Biochemist: An arginine stands among the leucines of one helix in this target, hybrid signal transduction histidine kinase M from Artemisia annua, and our helical minibinder lies against it.

The target sequence is MSINDYCTKIKSLADRLNNLGSPVSENNLVIYAVNGLDSQFATIVKIIRHREPLPTFETARNMLLLEESTLNEAVTNNSVIKDIPEFP

The starting binder is MNYRKVLVDVILLRKELGVADQKLRDLGVPSRRAARMRRSFLAFLRVARRNRHDDRFLERAFNRLDREYERSIARVLRELREAQAAYAAAHGA

Predicted starting complex, target first:
Amino acid sequence: MSINDYCTKIKSLADRLNNLGSPVSENNLVIYAVNGLDSQFATIVKIIRHREPLPTFETARNMLLLEESTLNEAVTNNSVIKDIPEFP
Amino acid sequence: MNYRKVLVDVILLRKELGVADQKLRDLGVPSRRAARMRRSFLAFLRVARRNRHDDRFLERAFNRLDREYERSIARVLRELREAQAAYAAAHGA
Repeated sequence: MSINDYCTKIKSLADRLNNLGSPVSENNLVIYAVNGLDSQFATIVKIIRHREPLPTFETARNMLLLEESTLNEAVTNNSVIKDIPEFP
Repeated sequence: MNYRKVLVDVILLRKELGVADQKLRDLGVPSRRAARMRRSFLAFLRVARRNRHDDRFLERAFNRLDREYERSIARVLRELREAQAAYAAAHGA
């Protein structure tokens, strides 16, 4: 599951709720988004939660997408490092 | 799909169902489909909690629930549109 798919689903449900006359606040959307993330996102989640005010959902989404990209680069670099003989 | 993401998605789906169901109840036309879907959510949450450590199980189980929900909510929203139209016709269209 990608961050894009995750945030798109949350936004889609929020839009549907708005169409029913029960809008979800930006703050609540941000909290929903960060509450569903696993531990690999713990650092960015802490950053978002400690902002005053909380970012908009769109800003939080962009922060999460950037973090995902950074984490994916770290995984790729680890794969390259693993191909180099380790010194036991 | 981790357990936390499953809970977030279920919270939002249940909120949508609850809003639609309350609107139907306000019009005096409660939905049997909404009641059945609420029971499906409760059953799913028990199963998800027991399997909270198994991301592949949760993904498959949630995808099945999500497909059921999309069918159910479409029907519930159709019931709501019909009830609203009937009310409007009765009260000065």

Structural biologist: Every structure here is a model, and each gain, loss or tie is calculated, not measured. The binder's first helix runs along that arginine, R16, and the target's I10, L13, L17 and Y32, with the third helix alongside. We compare each mutant with the reference, the best design so far.

Biochemist: What does E70M do in the binder's third helix?

Structural biologist: It is predicted to weaken binding. The glutamate forms a salt bridge with target R16, whereas methionine finds no lasting partner. Binder D66 also loses its bridge to target K9, so the cost may extend beyond position 70.

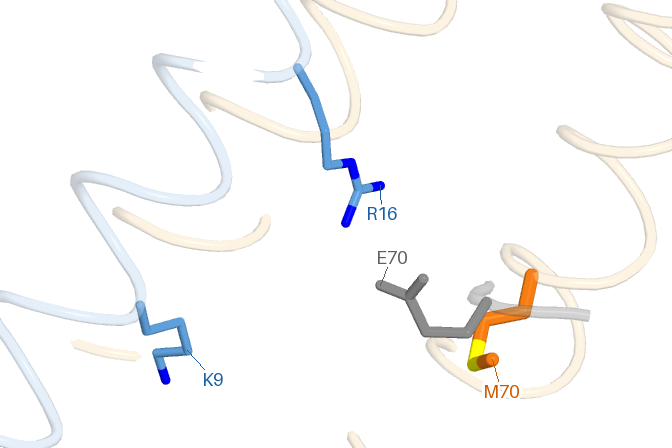
E70M near target K9 and R16, with the old side chain gray, the new one orange and target residues blue. Here and below, any dashes link polar atoms that lie close in one sampled model; the text goes by what most predictions agree on, which may be fewer bonds.

Biochemist: And L80V, further along that helix?

Structural biologist: It ranks about the same. Neither side chain keeps in contact with the target.

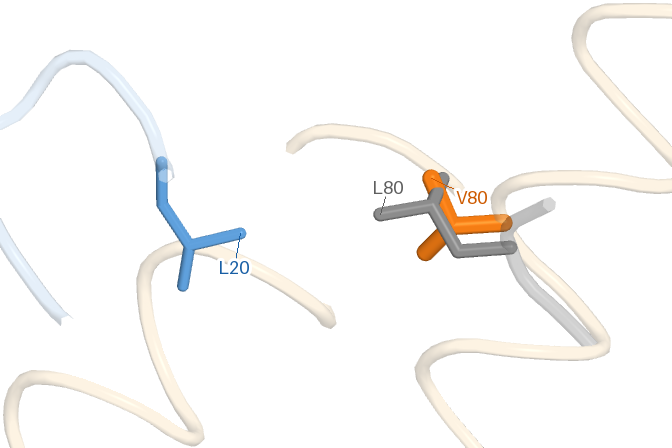
L80V with target L20.

Biochemist: What about L13E in the first helix?

Structural biologist: Computed binding goes down sharply. The binder's leucine rests against the target's own L13, and the mutant has no reliable placement. A charge is probably costly on that hydrophobic surface.

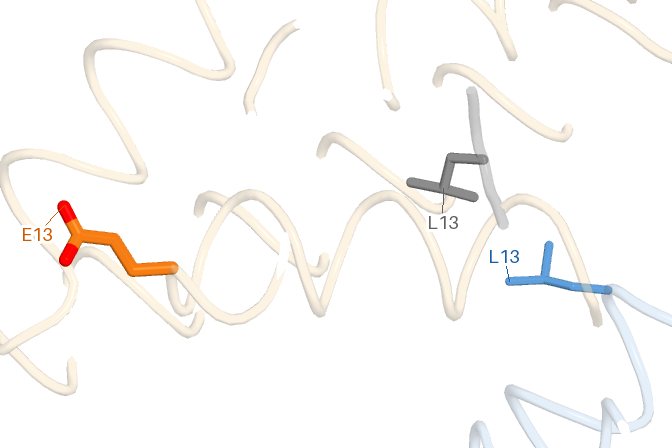
L13E with target L13, the mutant laid onto the earlier design's pose.

Biochemist: How does E16D fare, a turn further on?

Structural biologist: It ranks far worse. Binder E16 lies against target R16 and L17 and forms a salt bridge with the arginine. Aspartate keeps the charge but is one carbon shorter, and the pose becomes uncertain, suggesting that reach matters.

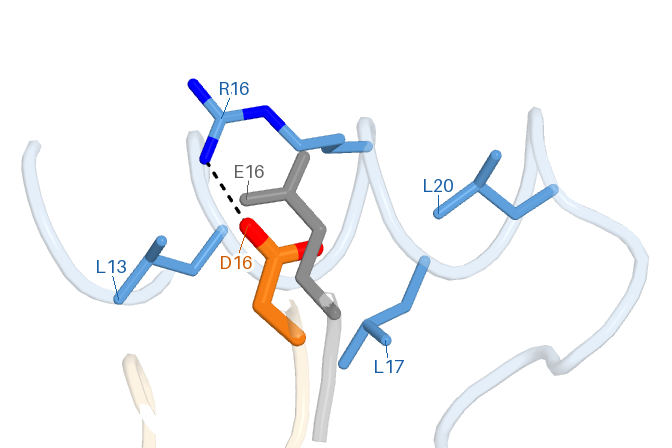
E16D with target L13, R16, L17 and L20.

Biochemist: What comes of K23E, later in the same helix?

Structural biologist: It is computed to be unfavorable. The lysine donates a hydrogen bond to the backbone of target L20. Glutamate cannot donate in that way and only grazes the leucine, which may explain the loss.

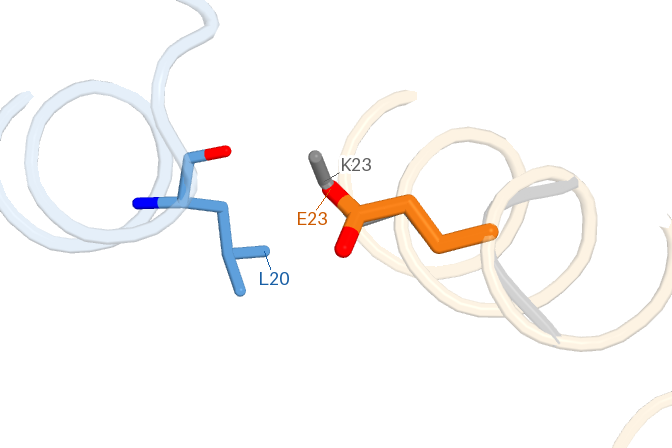
K23E with target L20, the old binder laid onto the new pose.

Biochemist: And E16N?

Structural biologist: Predicted binding is much weaker, again without a dependable pose. Asparagine is short and neutral, so it cannot reproduce the salt bridge to target R16. Both replacements lack glutamate's length.

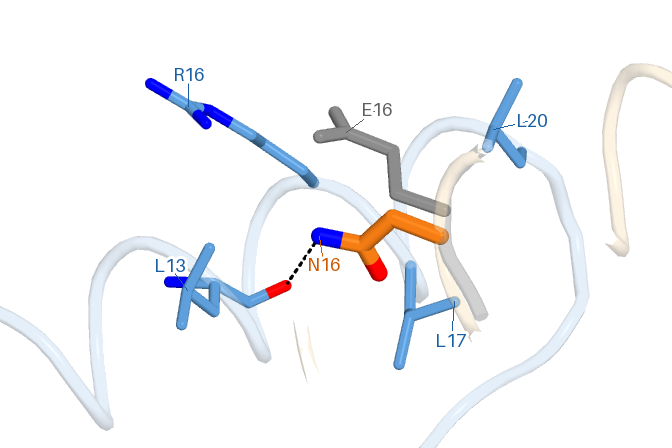
E16N with target L13, R16, L17 and L20.

Biochemist: Next door, what does K15L do?

Structural biologist: It is computed to be strongly unfavorable. Leucine touches target L17 just as lysine does, so the contacts don't explain it. The long, positively charged side chain may matter in itself.

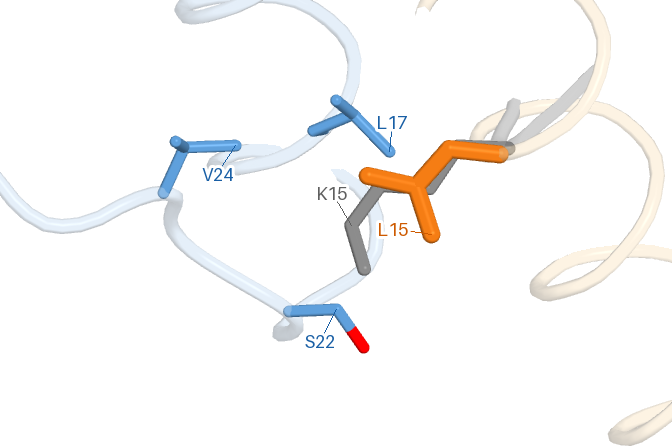
K15L with target L17, S22 and V24.

Biochemist: How about L13M?

Structural biologist: It is predicted to strengthen binding, and becomes the reference. Methionine keeps the contact with target L13 and, unlike glutamate, is hydrophobic; its flexibility may let it fit better than leucine. Elsewhere, the M1 residues of the two chains meet, and binder E70 adds a salt bridge to target K9.

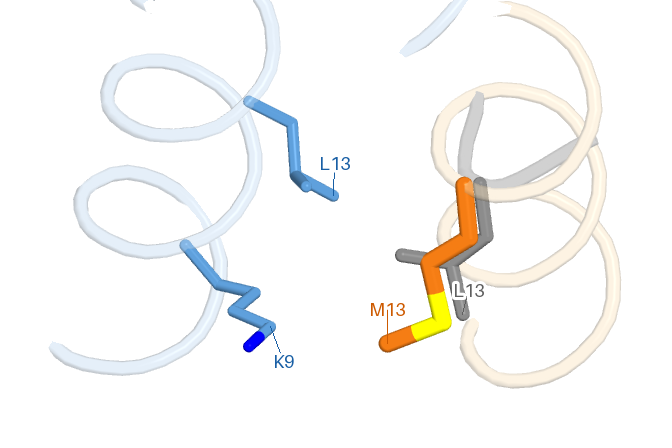
L13M with target K9 and L13.

Biochemist: What happens with S40V in the second helix?

Structural biologist: Computed binding is essentially unchanged. Serine and valine both sit away from the target.

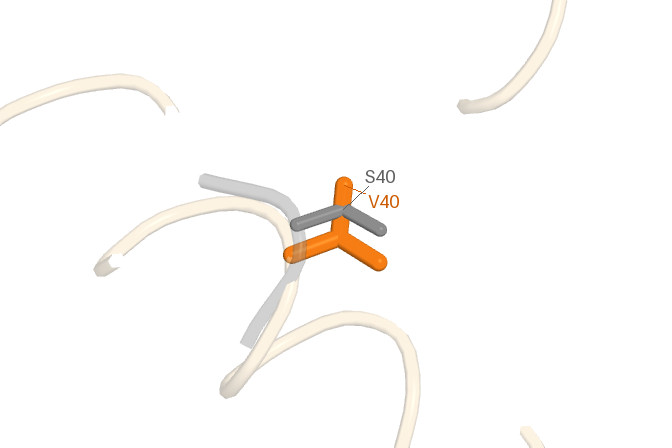
S40V, with no target residue close enough to be drawn.

Biochemist: And R4A, at the start of the first helix?

Structural biologist: It ranks worse. Both side chains touch target G36, so the contacts give no clear reason. Arginine may cover more of the surface beside that glycine.

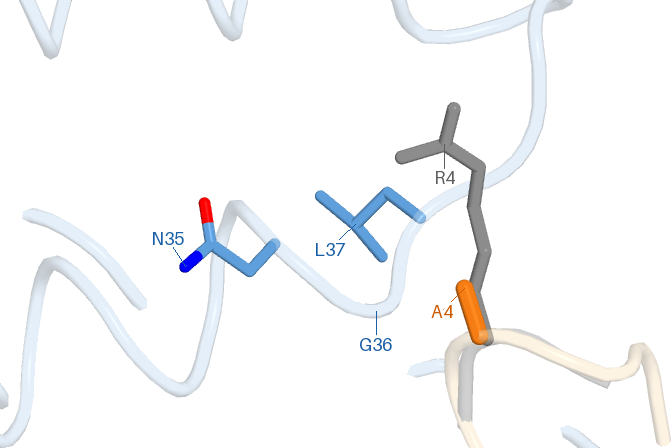
R4A with target N35, G36 and L37.

Biochemist: What does K15R give?

Structural biologist: It is computed to be neutral, so lysine stays. Arginine retains the contact with target L17 and adds hydrogen bonds to S22 and to the backbone at S22 and P23. These bring no evident gain, but the tie fits a preference for a long, positive side chain.

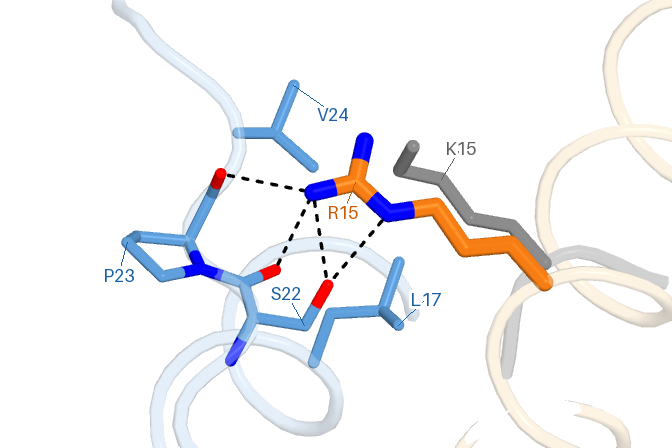
K15R with target L17, S22, P23 and V24.

Biochemist: How does I73V do in the third helix?

Structural biologist: Predicted binding holds level. Isoleucine only brushes target R16, as does the smaller valine.

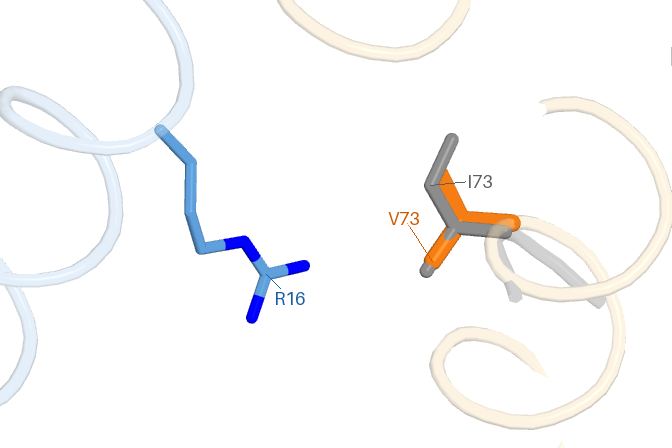
I73V with target R16.

Biochemist: What about L12A in the first helix?

Structural biologist: Computed binding goes down steeply. Leucine nestles among target I10, L13 and Y32, while alanine reaches only Y32. The helix's opening residues lose contacts with target M1, Y6 and G36. New contacts, including a hydrogen bond from binder D9 to target Y32, apparently cannot make up for the missing hydrophobic bulk.

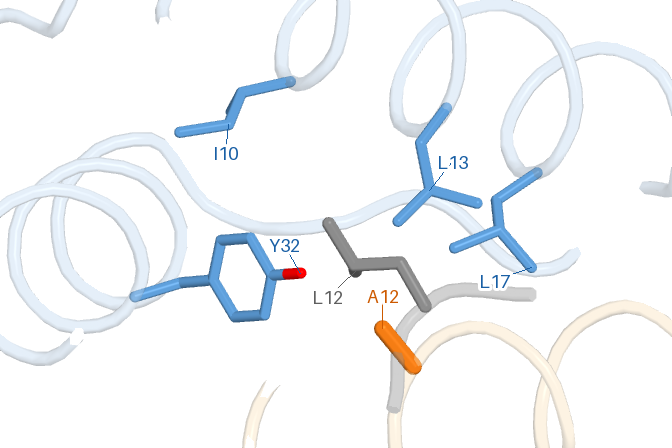
L12A with target I10, L13, L17 and Y32.

Biochemist: And L77M, in the third helix?

Structural biologist: It ranks about even with the reference. Either hydrophobic side chain leans on target L20.

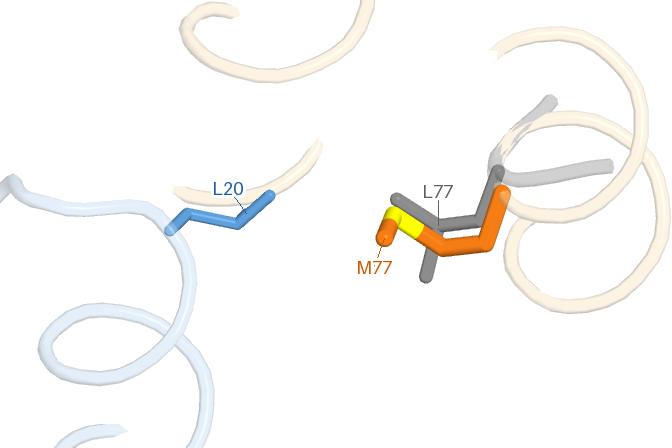
L77M with target L20.

Biochemist: What does I73M do?

Structural biologist: It is predicted to leave binding much as it is. Methionine skims target L20 as well as R16, while binder K23 and L77 stop nestling against L20. Position 73 seems peripheral.

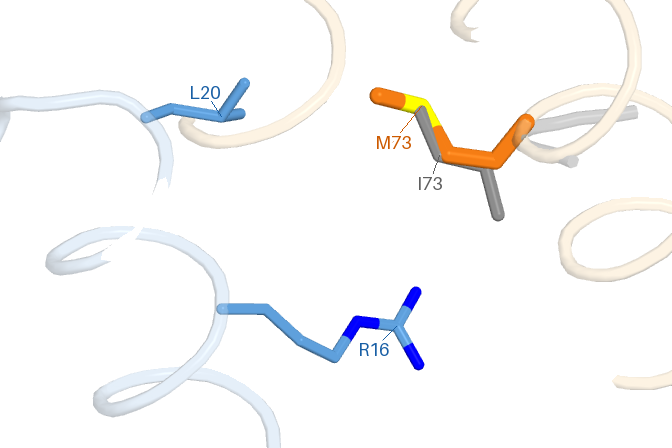
I73M with target R16 and L20.

Biochemist: How does D9L fare in the first helix?

Structural biologist: It is computed to be favorable, and joins L13M in the reference. Aspartate makes only glancing contact with target K9, I10 and L13. Leucine settles against target M1, Y6 and K9, probably burying nonpolar surface that suits a carboxylate poorly, including the lysine's hydrocarbon stem. Binder N2 gains a hydrogen bond to the backbone of target G36, though binder I11 leaves Y32.

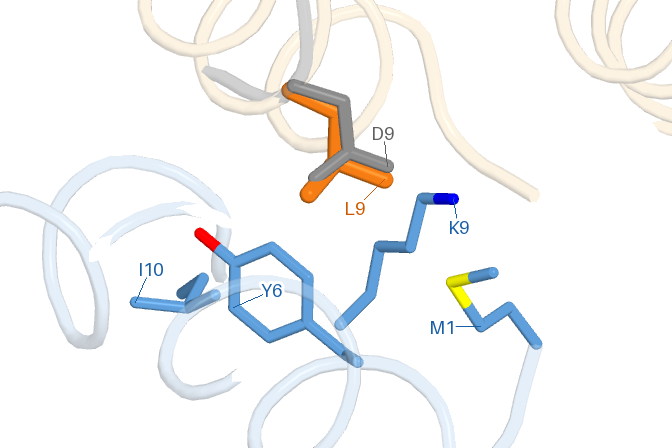
D9L with target M1, Y6, K9 and I10.

Biochemist: What about D66H in the third helix?

Structural biologist: Computed binding hardly moves. Histidine trades the salt bridge to target K9 for a faint touch, and binder E70 loses its bridge to K9 too. Pairing with that lysine seems dispensable in this design.

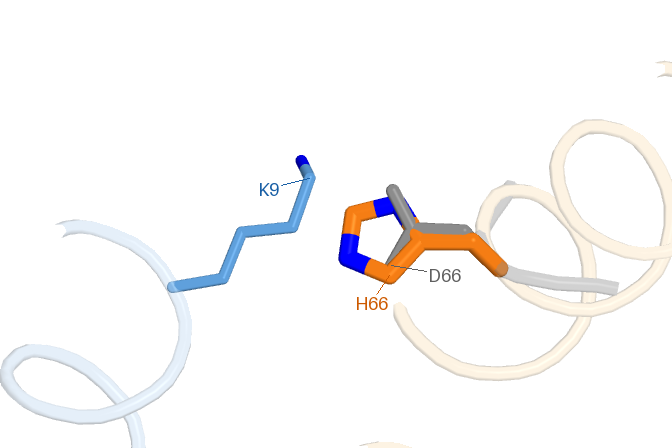
D66H with target K9.

Biochemist: And E70P?

Structural biologist: It ranks about the same, so glutamate stays. Proline gives up the salt bridges to target K9 and R16. Meanwhile binder F62 meets target M1 and K9, and binder K5 forms a hydrogen bond to the backbone of target G36. These may compensate, although that hydrogen bond also appears with E70M, which ranks worse against its own, earlier reference. The bridges' value may depend on the surrounding design.

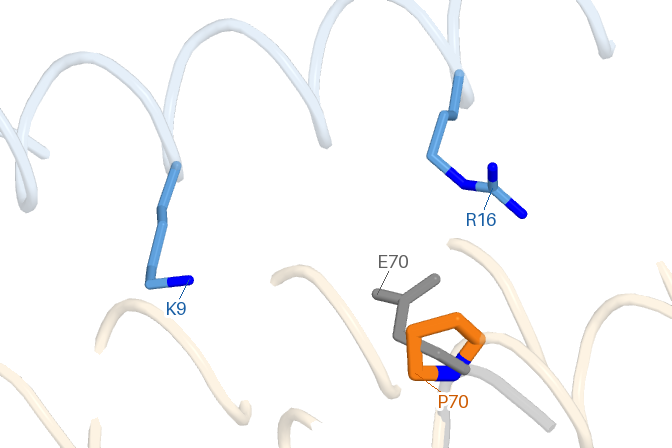
E70P with target K9 and R16.

Biochemist: Which design ranks best overall?

Structural biologist: The one carrying L13M and D9L. Its predicted binding is much stronger than the starting binder's, and its interface is modelled with confidence.

Its sequence is MNYRKVLVLVILMRKELGVADQKLRDLGVPSRRAARMRRSFLAFLRVARRNRHDDRFLERAFNRLDREYERSIARVLRELREAQAAYAAAHGA

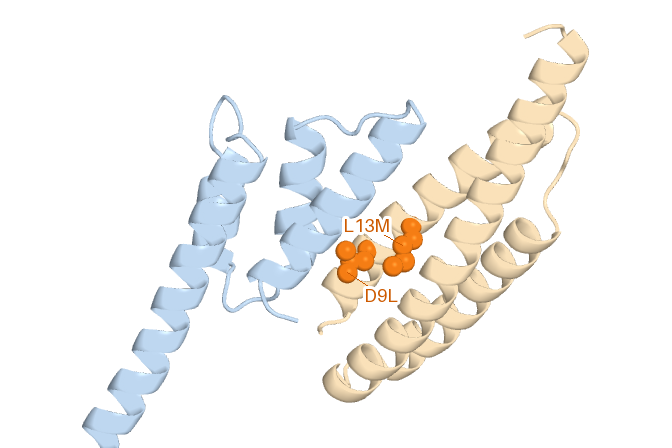
The whole final complex, with the target pale blue, the binder pale orange and the side chains that differ from the start as orange spheres.

Biochemist: So what does this target want from a binder?

Structural biologist: The predictions favor a first helix with a hydrophobic face: leucine at 9 against target M1, Y6 and K9, leucine at 12 among I10, L13 and Y32, and methionine at 13 against L13. Around that face they favor glutamate at 16 to reach target R16, lysine or arginine at 15 beside L17, arginine at 4 by G36, and lysine at 23 to bond with the backbone of L20.

The third helix is more tolerant at the positions tried, and its salt bridges can sometimes be spared, though methionine at 70 is computed to be unfavorable. Above all, the predictions favor avoiding an acid at 13, a shorter side chain at 12 or 16, and leucine in place of the positive charge at 15.